The target was the halobacterial output domain-containing protein from unclassified Dolichocephalovirinae.

Target sequence: MSQQYVVGTNVPGYLPEEAPAGPMDWLDAVQTLRANLDADLDAVLETADTDPDYVTWLENSLQTVLIDADLETDRPDEQPQGVEVTFIDRVYFIAPEGA

Starting minibinder: SRRYYTLTQKMKVEDKNGETIIVTLTFYVVEDEDEIVIEEVEADYPELDEETKEKSAKNAKKFLEIRRQ

Modelled complex:
Amino acid sequence: MSQQYVVGTNVPGYLPEEAPAGPMDWLDAVQTLRANLDADLDAVLETADTDPDYVTWLENSLQTVLIDADLETDRPDEQPQGVEVTFIDRVYFIAPEGA
Amino acid sequence: SRRYYTLTQKMKVEDKNGETIIVTLTFYVVEDEDEIVIEEVEADYPELDEETKEKSAKNAKKFLEIRRQ
Repeated sequence: MSQQYVVGTNVPGYLPEEAPAGPMDWLDAVQTLRANLDADLDAVLETADTDPDYVTWLENSLQTVLIDADLETDRPDEQPQGVEVTFIDRVYFIAPEGA
Repeated sequence: SRRYYTLTQKMKVEDKNGETIIVTLTFYVVEDEDEIVIEEVEADYPELDEETKEKSAKNAKKFLEIRRQ
């Protein structure tokens, strides 16, 4: 039986506003985490701020978070323990189901 | 009604040799109903120039203002 995972986000120090997504296998969890981070980036950029310095800064921050998450999610053994990354003001996580 | 908190941001920068490194910035924030102020920026890379810290603080403030809406 392969471990199943949930994916979510919260403001540090607070419970998640919504139930985490899942259960899913590890590769689907990684893809979901990345999609959640991309969606957060898209939502912030939707406010029509076209300052290229701000956009570059925000994209650099996101890319750096994704690089950091890849180091935690590089082909792990059979049962990865999860991932927790911070994108500026929120935590994004993969956690084992039942944790 | 004032709140004090910190934020952490990771970013890629180039060091003096042109090598890409990851730096962690810590922003010390003061916030009330009317405004958000970044009082201080610390970096775990001591050679990070002040202009980069100032630009990052400006952008972090803008990010928080957008979230607040």

All structures and outcomes here came from computer models, and none was tested experimentally.

The first mutant combined L7Y and N59L. The binder's strand residue Leu7 had rested against target Ile88 and Asp89, while its helix residue Asn59 had hydrogen-bonded to target Asp53 beside Tyr54 and Trp57. Once this variant was adopted, the binder was predicted to bind far more loosely. No reliable complex emerged, so neither mutation could be singled out.

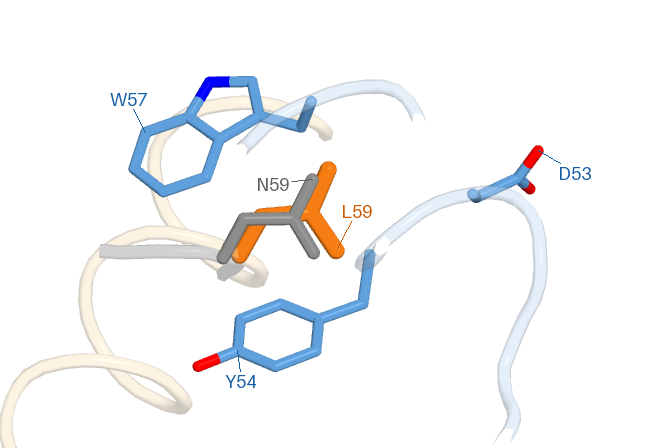
N59L beside target Asp53, Tyr54 and Trp57, with the old side chain gray, the new one orange and target residues blue. Each close-up shows one of several predicted models, with close polar atoms joined by dashes; the text follows the consensus of the predictions, so the two can differ.

Next came F63Q and I66M, both in the binder's helix. Phe63 had filled a largely hydrophobic patch of target Val44, Tyr54, Trp57, Leu58, Ile88 and Asp89, and Ile66 had touched Val44 and Tyr54. Following these mutations, the binder was predicted to bind more weakly. Gln63 reached only target Trp57 and Ile88, and Met66 traded Val44 for Ala48. A polar amide probably covered this patch poorly, although either mutation could have contributed.

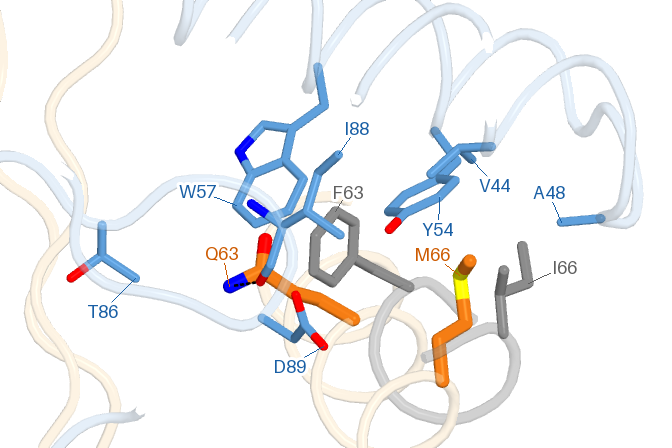
F63Q and I66M among target Val44, Ala48, Tyr54, Trp57 and Ile88.

Q9F was paired with S56D. The binder's strand residue Gln9 had hydrogen-bonded to target Trp57 and Ser61, and its helix residue Ser56 had grazed Trp57. The target was predicted to be bound about as well as by the starting design, which was retained. Phe9 lay against target Trp57 and Ile88, and Asp56 hydrogen-bonded to Trp57, perhaps offsetting the bonds lost with glutamine.

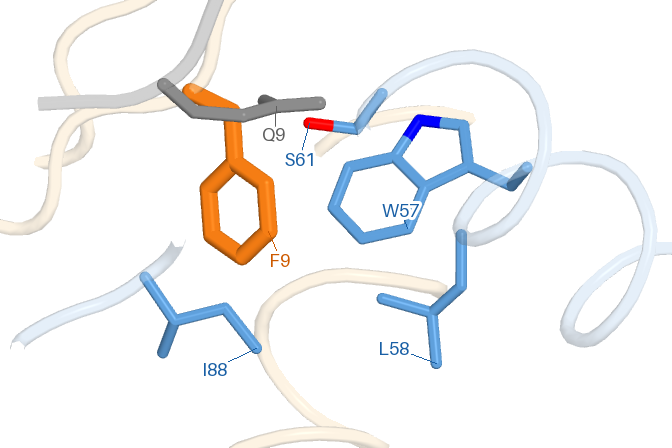
Q9F near target Trp57, Leu58, Ser61 and Ile88.

N59H alone replaced the binder asparagine that had met target Asp53, Tyr54 and Trp57. With this variant adopted, predicted binding was tighter, and it became the best design so far. His59 gave up the hydrogen bond to Asp53 but lay against the same target residues. Its flat ring probably suited the aromatic neighbors better than a small amide.

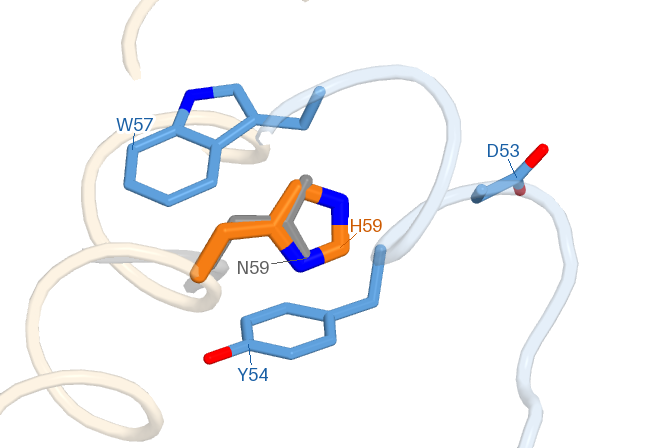
N59H beside target Asp53, Tyr54 and Trp57.

On that background, M11L changed a binder strand residue that had only brushed target Asn60 and Thr64. Following the mutation, the binder was predicted to bind much more weakly. Leu11 nestled against target Trp57, Asn60 and Ser61, while binder Phe63 lost touch with Trp57. These contacts did not explain so large a drop.

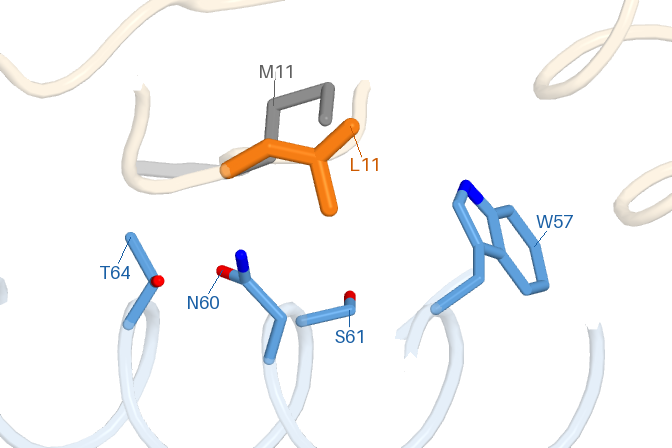
M11L near target Trp57, Asn60, Ser61 and Thr64.

Another mutant joined L7Y to K62V. Binder Leu7 had touched target Ile88 and Asp89, and Lys62, in the helix, had leaned on target Tyr54. The target was predicted to be bound far worse than by the best design so far, and the binder could not be placed reliably. Tyrosine may have been too bulky, or valine, which favors strands, may have unsettled the helix.

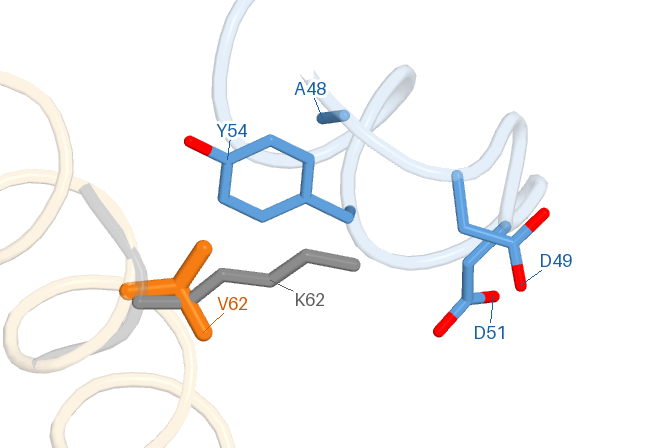
K62V, laid onto the earlier design's pose, near target Ala48, Asp49, Asp51 and Tyr54.

S56A was then tried with H59N. Binder Ser56 had skimmed target Trp57, and His59 had covered Asp53, Tyr54 and Trp57. Once these were adopted, the modelled binding was looser. Ala56 remained marginal, and the restored Asn59 kept target Tyr54 and Trp57 but missed Asp53. This fitted a preference for histidine over asparagine, though alanine could have shared the cost.

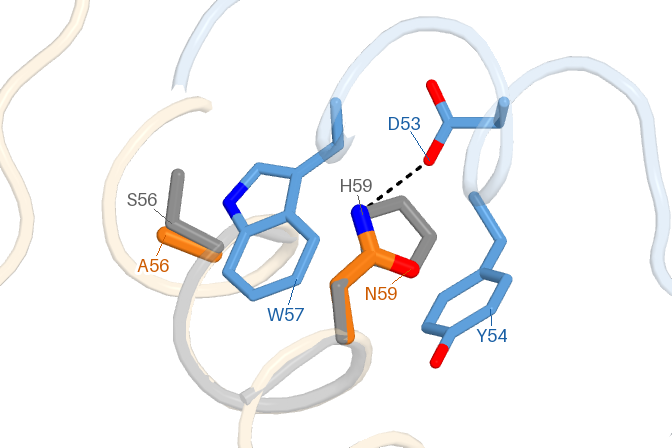
H59N and S56A beside target Asp53, Tyr54 and Trp57.

S56A also appeared with Q69L. Binder Ser56 had made only glancing contact with target Trp57, as had the terminal Gln69 with target Thr47. Following these mutations, predicted binding was far weaker. The model found no dependable arrangement, which such slight earlier contacts did not explain.

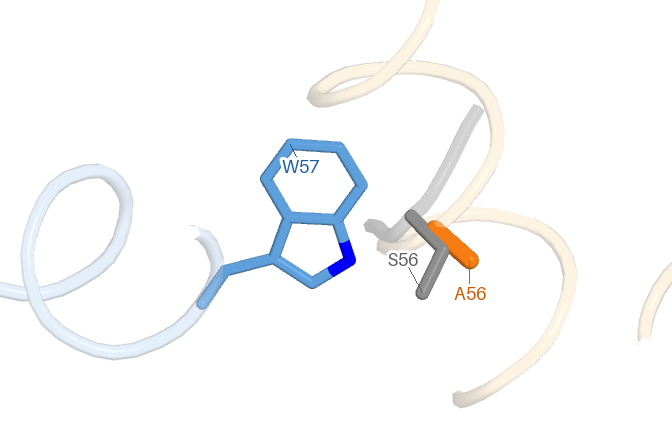
S56A next to target Trp57.

L7Y and F63W enlarged binder residues that had both touched target Ile88 and Asp89, with Phe63 also reaching Val44, Trp57 and Leu58. The target was expected to be bound much worse than by the best design so far. No credible complex formed. Crowding was plausible, but L7Y had accompanied such losses before, so tryptophan's own effect remained unknown.

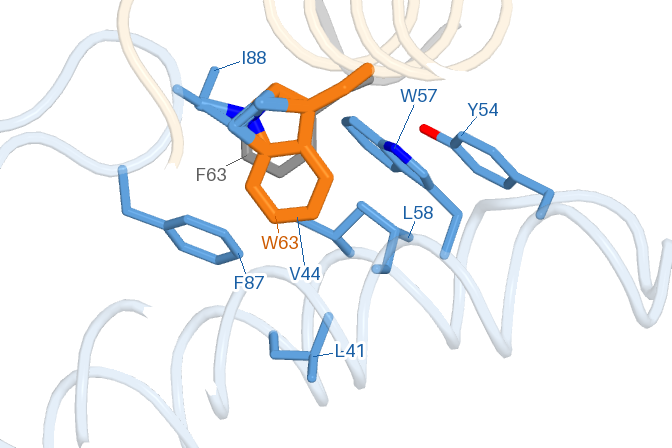
F63W among target Val44, Tyr54, Trp57, Leu58 and Ile88.

F63M changed only the binder ring seated among target Val44, Trp57, Leu58, Ile88 and Asp89. With methionine adopted, the binder was predicted to bind far more loosely, and its placement became uncertain. Hydrophobicity alone was apparently insufficient, and the patch seemed to favor phenylalanine's particular size and rigid shape.

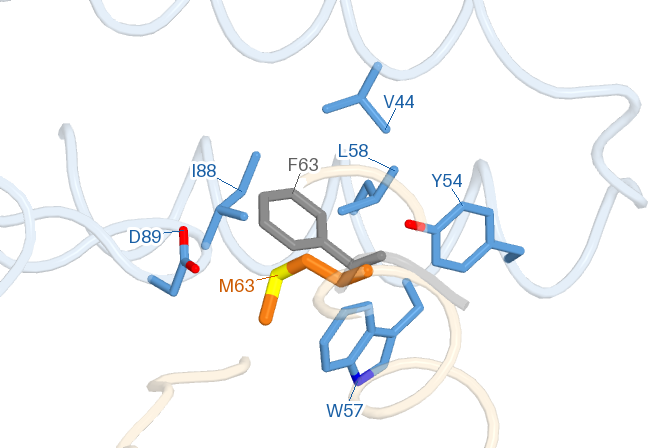
F63M among target Val44, Tyr54, Trp57, Leu58, Ile88 and Asp89.

The next mutant carried K12T and K62P. The binder's strand residue Lys12 had made backbone hydrogen bonds with target Asn60 and Thr64, and Lys62 had touched Tyr54. Following these mutations, computed binding was much weaker. Thr12 kept the backbone bonds, but Pro62 met target Ala48 instead of Tyr54, and binder Gln9 lost its bonds to Trp57 and Ser61. Proline lacks the amide hydrogen a helix needs, making it the likelier cause.

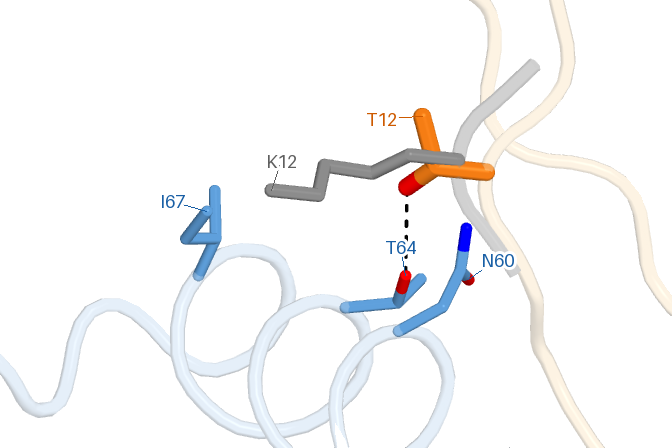
K12T near target Asn60, Thr64 and Ile67.

K12Q came with A60L. Binder Lys12 had sat at target Asn60 and Thr64, and the helix residue Ala60 against target Trp57. The target was predicted to be bound better than by the best design so far, so both mutations were carried forward alongside N59H. Gln12 preserved the backbone bonds and added a hydrogen bond to target Thr64, while Leu60 offered Trp57 a larger nonpolar surface. Either could have supplied the gain.

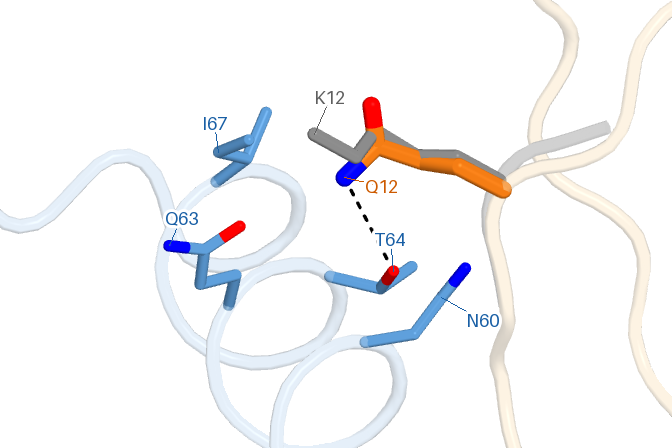
K12Q near target Asn60, Gln63, Thr64 and Ile67.

M11L returned with Q12R. Binder Met11 had hardly reached target Asn60 and Thr64, whereas Gln12 had bonded to both. Once this variant was adopted, the binder was predicted to bind about as before, and the best design so far stood. Leu11 again met target Trp57, Asn60 and Ser61, and the longer Arg12 extended to Gln63 and Ile67. Leucine's earlier penalty therefore seemed to depend on its surroundings.

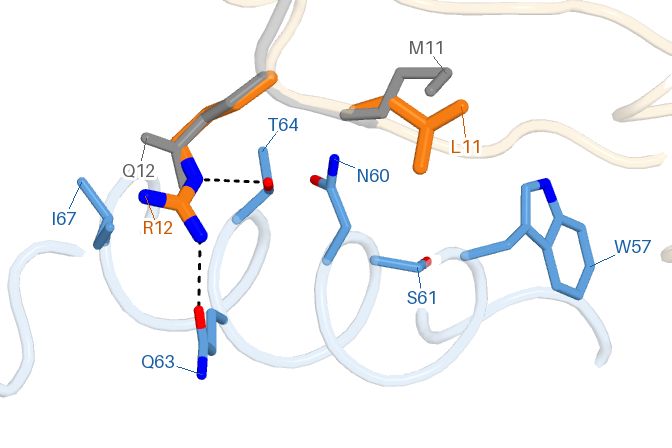
Q12R and M11L along target Trp57, Asn60, Ser61, Gln63, Thr64 and Ile67.

K10Y and Q12S altered the same binder strand. Lys10 had touched target Thr64 and formed a salt bridge with Asp68, and Gln12 had bonded to Asn60 and Thr64. Following these mutations, predicted binding was about as strong as before, and neither was kept. Tyr10 lost the bridge but gained contact with target Val65 and a backbone bond to Ser61. Ser12 retained the backbone bonds, suggesting that they mattered more than side-chain length.

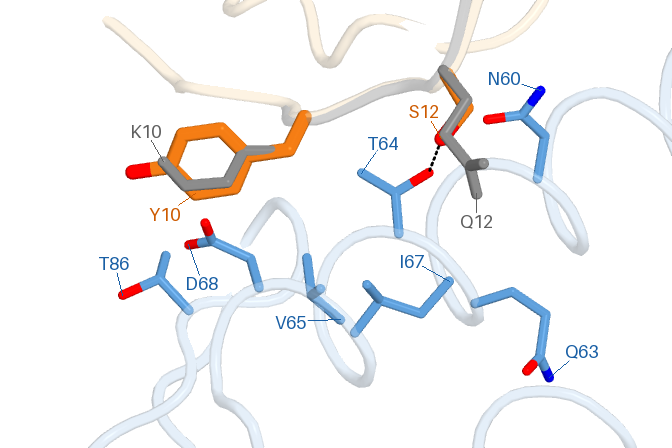
Q12S and K10Y near target Asn60, Thr64, Val65 and Asp68.

T8E was combined with H59Q. The binder's strand residue Thr8 had grazed target Ile88, and His59 had lain against Asp53, Tyr54 and Trp57. The target was predicted to be bound about as well as by the best design so far, which stayed in place. Glu8 remained peripheral, and Gln59 kept target Tyr54 and Trp57 but lost Asp53. A regained salt bridge between binder Lys62 and target Asp51 may have compensated.

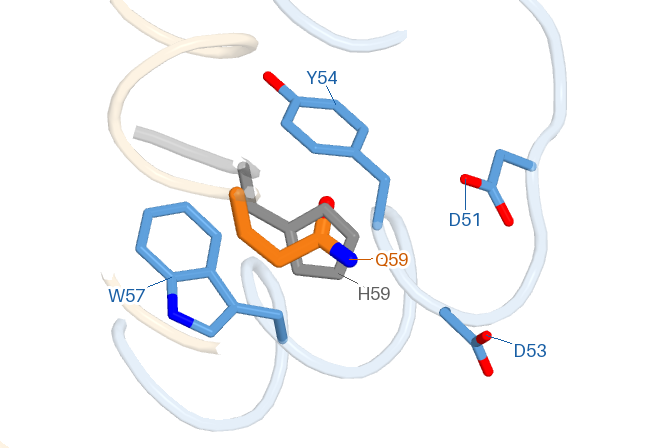
H59Q near target Asp51, Asp53, Tyr54 and Trp57.

Q9N was paired with M11L. Binder Gln9 had hydrogen-bonded to target Trp57 and touched Ser61, while Met11 had skirted Asn60 and Thr64. Once this variant was adopted, the binder was predicted to bind more tightly, and both mutations were kept. Asn9 hydrogen-bonded to target Ser61 and touched Trp57 and Ile88, while Leu11 lay against Trp57, Asn60 and Ser61. The shorter asparagine may have accommodated leucine, but it was never tried alone.

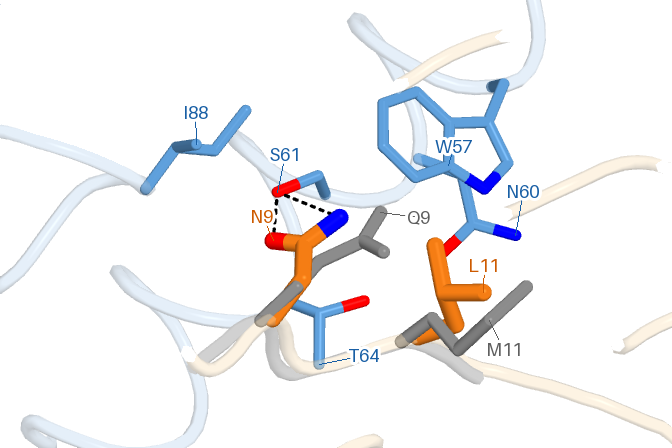
Q9N and M11L near target Trp57, Asn60, Ser61, Thr64 and Ile88.

This last mutant was the overall best. It carried Q9N, M11L, K12Q, N59H and A60L, and was predicted to bind far better than the starting design, with a confidently modelled interface.

Final minibinder: SRRYYTLTNKLQVEDKNGETIIVTLTFYVVEDEDEIVIEEVEADYPELDEETKEKSAKHLKKFLEIRRQ

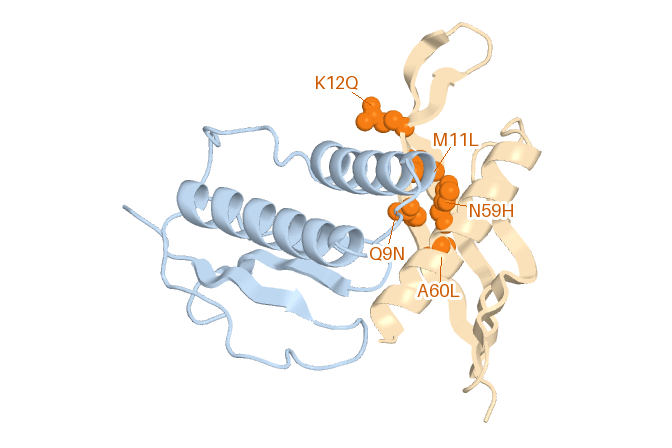
The final complex, with the target pale blue, the binder pale orange and side chains that differ from the start as orange spheres.

For this target, the predictions favored phenylalanine at binder position 63, beside Ile66, covering the hydrophobic patch around target Val44, Tyr54 and Leu58. They also favored surrounding target Trp57 with binder Asn9, Leu11, Ser56, His59 and Leu60. Histidine beat asparagine at position 59, with glutamine tolerated in one pairing, while Leu11 featured in a gain only together with Asn9. Binder position 12 accepted several polar side chains that preserved its backbone bonds to target Asn60 and Thr64. Salt bridges completed the interface, from binder Arg67 to target Asp40 and Asp89 and from the apparently replaceable Lys10 to target Asp68.

The predictions argued against replacing binder Phe63, especially with methionine. With less certainty, because these mutations came in pairs, they also disfavored tyrosine at binder position 7, alanine at 56, and proline or valine at 62.